The target is a DUF2867 domain-containing protein from Bradyrhizobium.

Target sequence: MTPGRSSTSIQETSLPVASLIDRALLLRSDYRESMAMELSRSDLSTIDIFFAIFGHRPGWMKAVLILRNTFAAPFGLEVSRCRDILSIRRKPAYSIGDRMLGWTIFVHTADELIVGRDNAHLDFRVSLLREHSIGQQRIVISTICDAHNAFGVAYLKAVLPFHKRGFRWLITRARACGRL

Starting minibinder sequence: SELERKIARTIKKIFKVKPKVIKQAKKVKEEAKSGSSSKKDRRKSAKKLMRLIKKLYKLSLKLFNLLMERDDQKQ

Modelled complex:
């Protein structure tokens, strides 16, 4: 036991058995990754955790969004405006089907939030699942992607280095800053 | 700083490659729709597009890593 200080390192893990991610999606998915981070705070809702991680826009995120729009537009991919993505607006309440930072809410329980998007080339989900243990909580962030065609597979391969490095950076920063 | 110079240089290279990618993508699309271009010409145009896309991707990843390094230094 680490009294008075929990780990600030990301722990690689598997999708928790308790997760409410659709099983059919899991079976057909091309990419599955789970990362865990111990929480220093016990007072956070799953929406609080979501904004603690994703509700901040570091400088590298602006570059990623600009580059995404540069690549997506010539190939007819649907993109959100950079202003809309960079503008962080938290509503007082959220329901299933609402958009939150550009992602649709699929599941929202006391311990799990699942967000994502579906399109012609790729469906993805990000699950935030709170796990309880004696005297400690952790959050498990899982990413599941199902590519529908060869273009979707190529796109997934291209974004993975950005996704892996970016999510790890965001989670670690949120914990280091005391937001988790 | 050296990091800021690397970032600026990488951005400059991206701005030079991006319009080439857009122009070549339009050329490949038009040749695919037209019956007037040969199979050899279409293959050559697609290979050029792929080279340009790979170059832009490598520059994009470099910029991403450089900007992340800069953001880390803000601690």
């Amino acid at each position: 036991m680490t009294p008075g200080r929990s780990s600030t390192s990301i722990q690689e893990t598997s999708l928790p058995v308790a997760s409410l991610i659709d099983r059919a999606l899991l079976l057909r998915s091309d990419y599955r990754e789970s990362m865990a981070m111990e929480l220093s705070r016990s007072d956070l809702s799953t929406i609080d955790i979501f904004f603690a991680i994703f509700g901040h826009r570091p400088g590298w995120m602006k570059a990623v969004l600009i580059l995404r729009n540069t690549f997506a537009a010539p190939f007819g991919l649907e993109v959100s405006r950079c202003r809309d993505i960079l503008s962080i607006r938290r509503k007082p309440a959220y329901s299933i089907g609402d958009r939150m930072l550009g992602w649709t809410i699929f599941v929202h329980t006391a311990d799990e939030l699942i967000v994502g998007r579906d399109n012609a080339h790729l469906d993805f989900r990000v699950s935030l699942l709170r796990e309880h243990s004696i005297g400690q909580q952790r959050i498990v962030i899982s990413t599941i992607c199902d590519a529908h065609n060869a273009f979707g597979v190529a796109y997934l391969k291209a974004v993975l280095p950005f996704h892996k490095r970016g999510f790890r950076w965001l989670i670690t920063r949120a914990r280091a800053c005391g937001r988790l | 700083s050296e990091l800021e110079r690397k970032i600026a240089r990488t951005i400059k290279k991206i701005f030079k490659v991006k319009p080439k990618v857009i122009k070549q993508a339009k050329k490949v699309k038009e040749e695919a729709k037209s019956g007037s271009s040969s199979k050899k010409d279409r293959r050559k145009s697609a290979k050029k597009l792929m080279r340009l896309i790979k170059k832009l991707y490598k520059l994009s990843l470099k910029l991403f890593n450089l900007l992340m390094e800069r953001d880390d230094q803000k601690q």

All structures and changes in binding described here were computed, and none was checked by experiment.

## Variant 1: N65L+M68R

The N65L+M68R variant was predicted to be a worse binder than its parent, the starting design. On the binder's second helix, N65 had hydrogen-bonded to target R165, which leucine only grazed. Arginine at 68 kept methionine's packing against target W60, R165 and W169, but brought a positive charge close to that of R165. Either the missing bond or the repulsion could have been responsible.

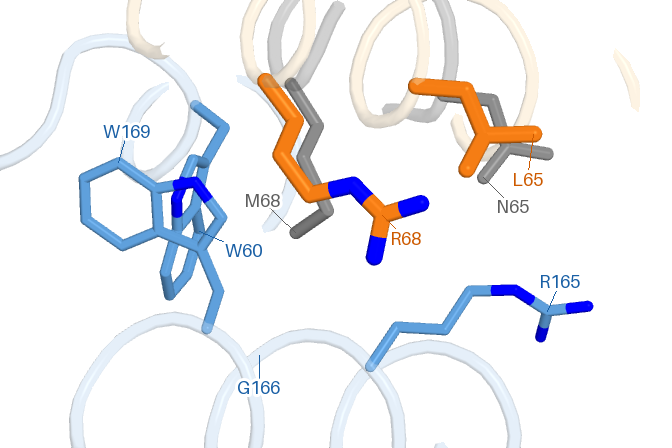
N65L+M68R beside target W60, R165 and W169, with old side chains in gray, new ones in orange and target residues in blue. These views use one predicted model apiece and draw its polar contacts as dashes; some don't hold up in repeat predictions, and the text doesn't count them.

## Variant 2: L56F

The L56F variant was predicted to bind the target better. Leucine at this second-helix position had touched only target F71, whereas phenylalanine also reached target L67 and T70. The larger, aromatic side chain probably covered more of this mostly nonpolar helix face. L56F was carried forward, and the variant became the parent.

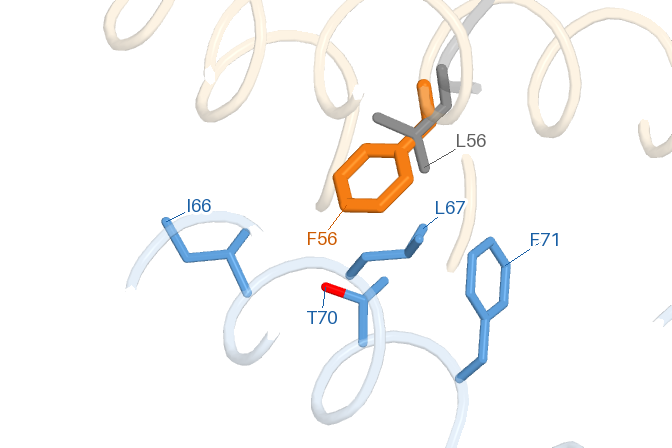
L56F with target I66, L67, T70 and F71.

## Variant 3: M68I

Versus the parent, M68I bound about equally well in the prediction. Binder M68 had rested against target W60, R165 and W169, and the shorter, branched isoleucine reached only the first two. A nonpolar replacement could apparently give up the W169 contact at little cost, but it offered no advantage, and methionine stayed.

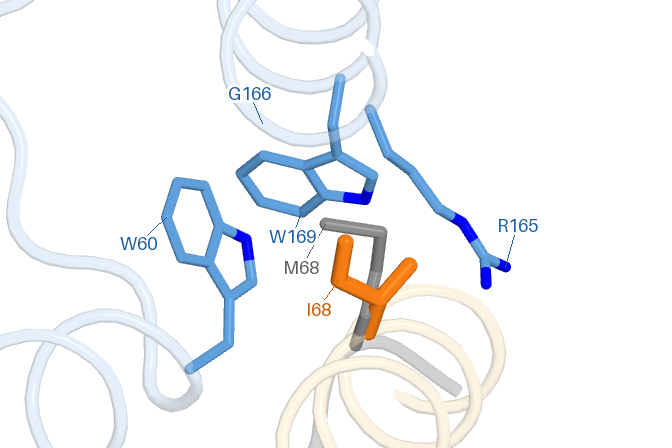
M68I with target W60, R165 and W169.

## Variant 4: K18T+Q75Y

Here K18T+Q75Y lowered predicted binding. On the binder's first helix, the long side chain of K18 had reached target T70, while threonine found no lasting contact. At the binder's C-terminus, tyrosine lay against target R173 as glutamine had. Elsewhere, binder D71 traded its hydrogen bonds to the backbone of target G59 and W60 for another bond to W60, and binder F64 picked up target G166. The decline could not be assigned to either edit, and both were dropped.

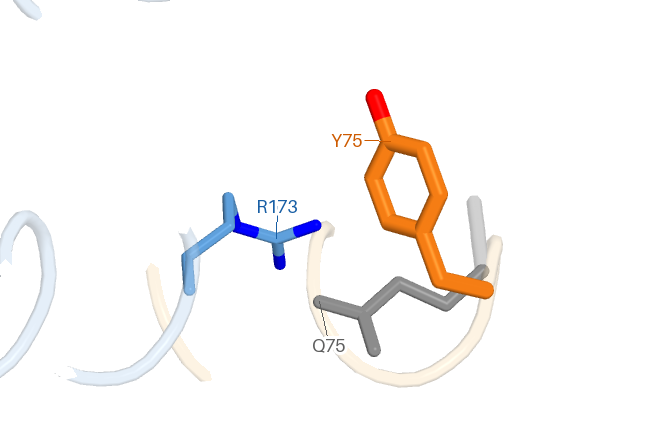
Q75Y with target R173.

## Variant 5: F56T+Y57L

The F56T+Y57L variant was expected to leave the binder less able to bind the target. Threonine at 56 touched target T70 but lost the nonpolar L67 and F71. Leucine at 57 preserved tyrosine's packing against target L67, A158 and F162, but had no hydroxyl to bond with the A158 backbone. A new contact between binder S60 and target F162 did not make up the difference. Given the L56F result, losing the ring at 56 plausibly contributed, though this pair did not isolate it.

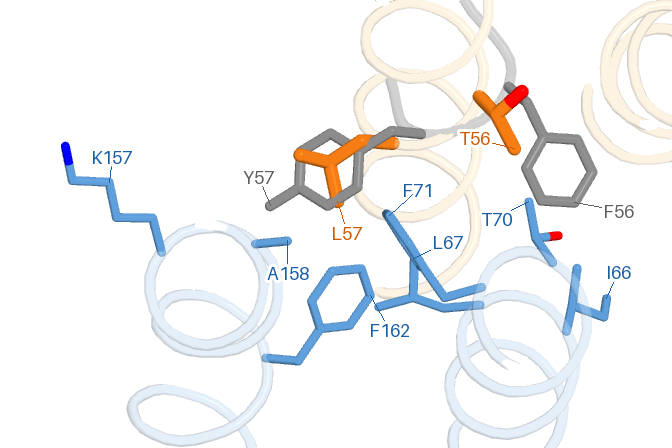
F56T+Y57L with target L67, T70, F71, A158 and F162.

## Variant 6: L61A+L67K

What L61A+L67K did to modelled binding, relative to the parent, was reduce it sharply. Alanine at 61 still touched target F162, though it has less nonpolar surface to offer. Binder L67 had packed against target G59 and W60, and lysine retained only W60. Binder F64 lost target V64 and R165, and binder K18 lost target T70, although F64 gained target G166 and binder D71 gained a hydrogen bond to W60. Together, shrinking one leucine and replacing the other with a charge probably disturbed the hydrophobic center of the interface.

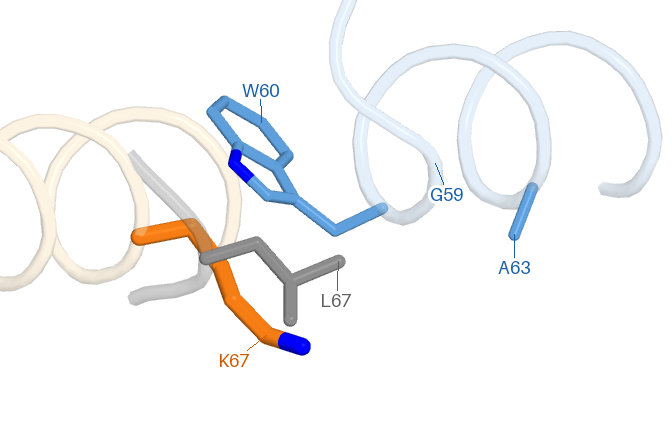
Binder L67K with target G59, W60 and A63.

## Variant 7: I53F+F64Y

The I53F+F64Y variant was computed to be about as good a binder as the parent. Position 53 contacted target F71 with either side chain. Tyrosine at 64 kept phenylalanine's contacts, added target A63 and hydrogen-bonded to the backbone of target F162 and G166. Binder A25 and F56 also gained target F75 and I66, respectively. The extra contacts brought no clear benefit, perhaps because burying a hydroxyl costs it its bonds to water. Neither edit was kept.

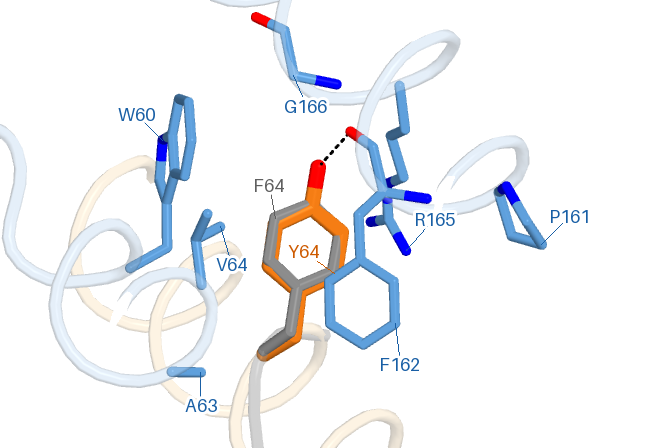
F64Y with target W60, A63, V64, F162, R165 and G166.

## Variant 8: D71M

The D71M variant was predicted to bind the target far worse. Near the end of the second helix, binder D71 had hydrogen-bonded to the backbone of target G59 and W60 and packed against W60 and W169. Methionine kept only the W169 contact, and neighboring binder D72 lost its hydrogen bond to that tryptophan. This site appeared to favor a compact hydrogen-bond acceptor over a long nonpolar chain.

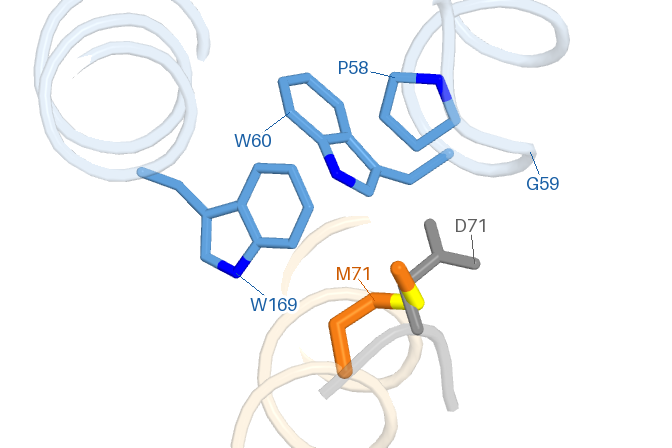
D71M with target P58, G59, W60 and W169.

## Variant 9: D71S

Versus the parent, D71S bound far worse in the prediction. Serine hydrogen-bonded to target W60 and touched W169, but lacked aspartate's backbone bonds and its packing against W60. Binder K18 and F64 also lost target T70 and R165, respectively. Being small and polar was evidently insufficient, suggesting that aspartate's charge or shape mattered. The parent kept D71.

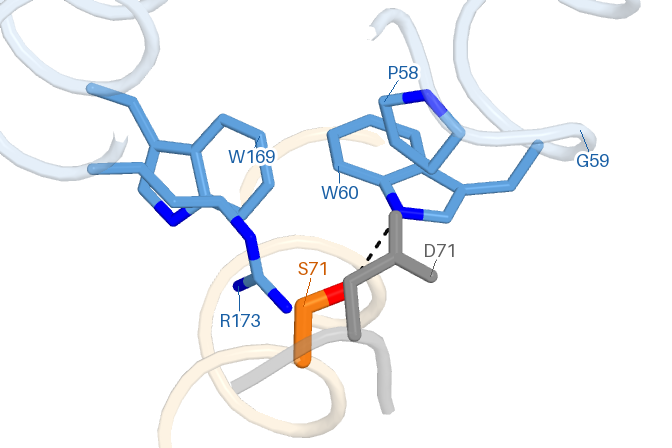
D71S with target G59, W60, W169 and R173.

## Variant 10: Y57K

Here Y57K lowered computed binding. Lysine stayed against target A158 but gave up tyrosine's hydrogen bond to that backbone and its packing against target L67 and F162. Those losses, with nothing gained in return, may explain the result. A positive charge may also have been unwelcome on a target face already bearing R68 and R165.

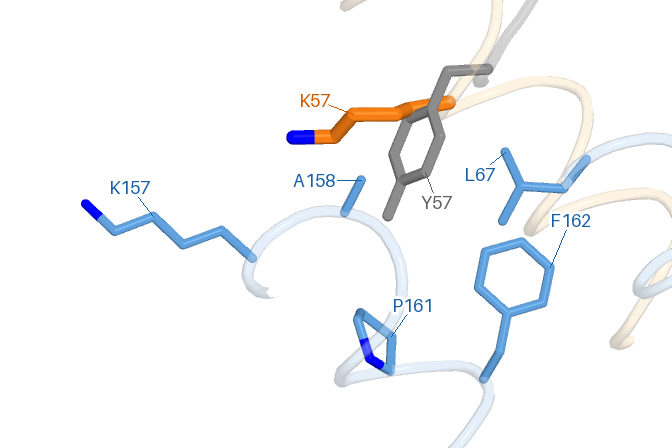
Y57K with target L67, K157, A158 and F162.

## Variant 11: Y57N+N65D

The Y57N+N65D variant was expected to leave the binder better able to bind the target. Asparagine at 57 only brushed target R68, A158 and F162, while aspartate at 65 replaced a neutral hydrogen bond to target R165 with a salt bridge. Binder I14, S60 and L61 gained target L67, F162 and R165, respectively. Binder K18 lost target T70, and binder D71 lost its bonds to the target backbone, so those particular bonds seemed dispensable in this setting.

The charge pair was a plausible source of the gain, but so was repacking around the smaller residue at 57, and neither edit was tested alone. Both passed into the new parent.

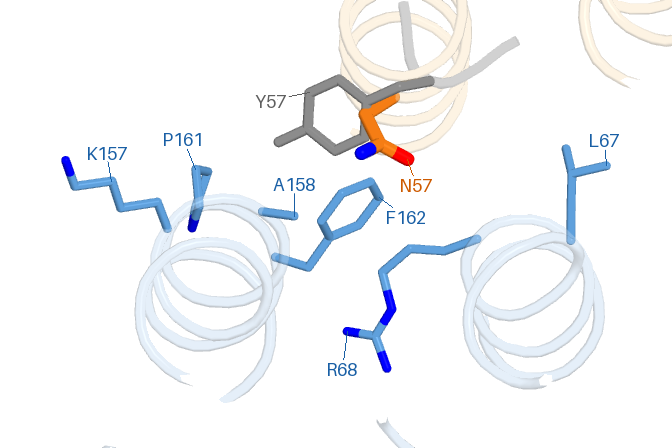
Y57N with target L67, R68, A158 and F162.

## Variant 12: I22L

What I22L did to predicted binding was essentially nothing. Both isomers rested against target F71 from the binder's first helix, although binder F56 lost its contact with target T70. The branching of this nonpolar side chain seemed to matter little, and the parent was unchanged.

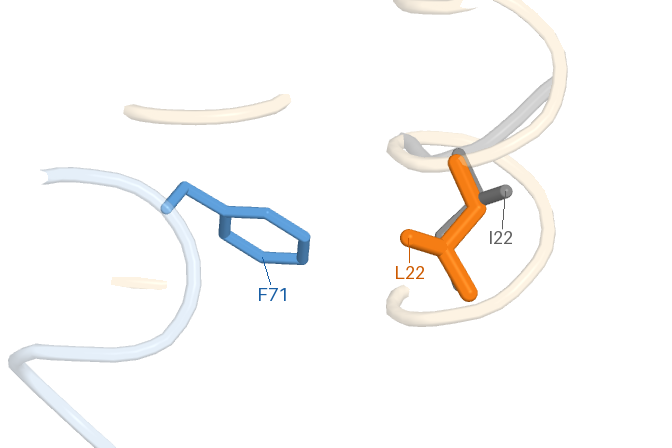
I22L with target F71.

## Variant 13: A25L

The A25L variant was modelled to be about as good a binder as the parent. Alanine on the first helix had made no persistent contact, whereas leucine reached target P74. That addition may have been too peripheral to matter, and it was not carried forward.

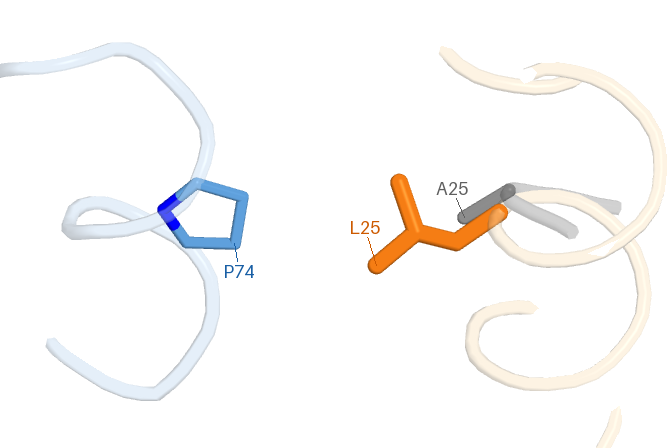
A25L with target P74.

## Variant 14: S60M+M68I

The S60M+M68I variant was predicted to bind the target worse. Binder S60 had touched only target F162, and methionine extended to target V64, L67 and R68 as well. However, binder I14 and F56 both lost target L67, and F56 also lost T70. Isoleucine at 68 kept target W60 and W169 but not R165. Since M68I had been roughly neutral alone, crowding at 60 was the likelier cause, although that earlier comparison used a different parent.

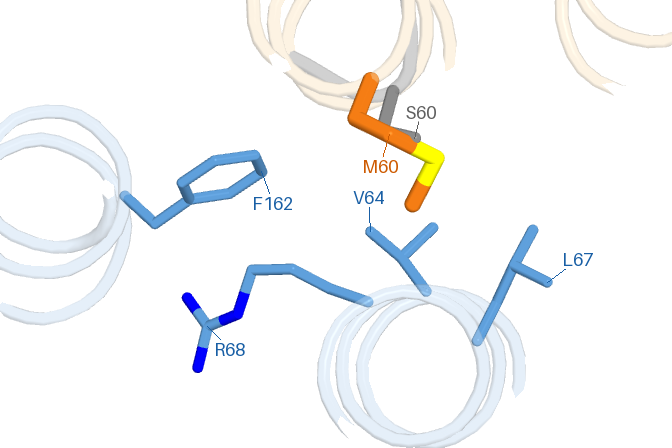
S60M with target V64, L67, R68 and F162.

## Variant 15: L61F

Versus the parent, L61F bound worse in the prediction. Phenylalanine met the same target residues as leucine, P161, F162 and R165, while binder F56 lost target T70 and binder F64 lost R165. The bulkier ring may have displaced other binder side chains without finding new partners of its own. Leucine was retained.

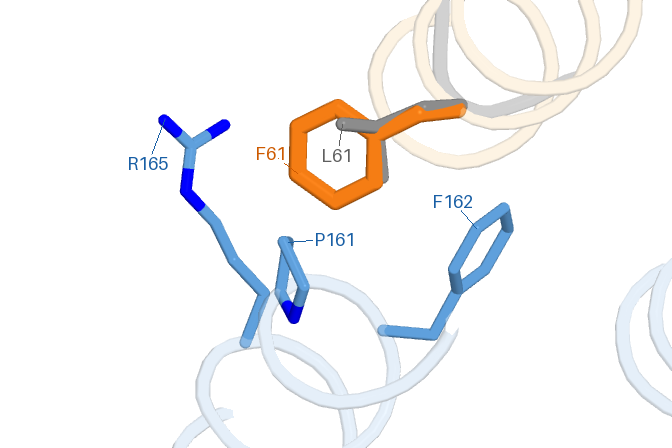
L61F with target P161, F162 and R165.

## The resulting design

The best design by predicted binding was variant 11, which carried L56F+Y57N+N65D relative to the start.

Final sequence: SELERKIARTIKKIFKVKPKVIKQAKKVKEEAKSGSSSKKDRRKSAKKLMRLIKKFNKLSLKLFDLLMERDDQKQ

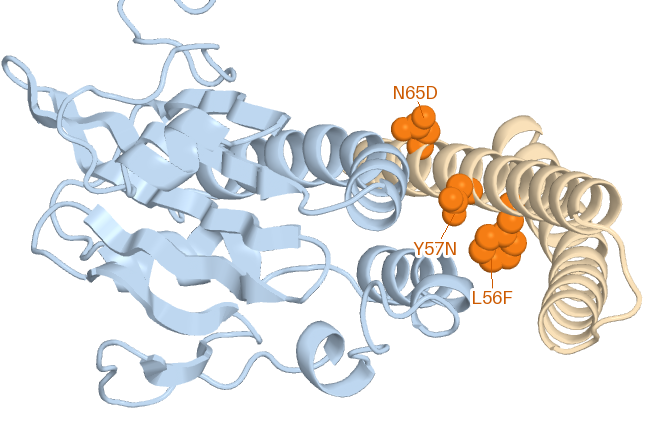
The whole final complex, with the target in pale blue, the binder in pale orange and side chains that differ from the start as orange spheres.

The predictions favored an interface carried mainly by the binder's second helix, with a nonpolar center. An aromatic residue at 56 covered target L67, T70 and F71. Leucine suited 61, against target P161, F162 and R165, while binder F64, L67 and M68 gathered around target W60. Beside this center, the favored design used acidic side chains. Binder D65 paired with target R165, and binder D71, the position most sensitive to single edits, hydrogen-bonded to target W60 and formed a salt bridge with target R173 in the final model.

The predictions argued against methionine or serine at 71, lysine at 57 and phenylalanine at 61. With less certainty, because the edits came in pairs, they also disfavored bulk at 60, small residues at 56 or 61, and positive charge at 67 or 68. Overall, they favored nonpolar side chains sized to their space and acidic partners for the target's arginines over simply adding contacts.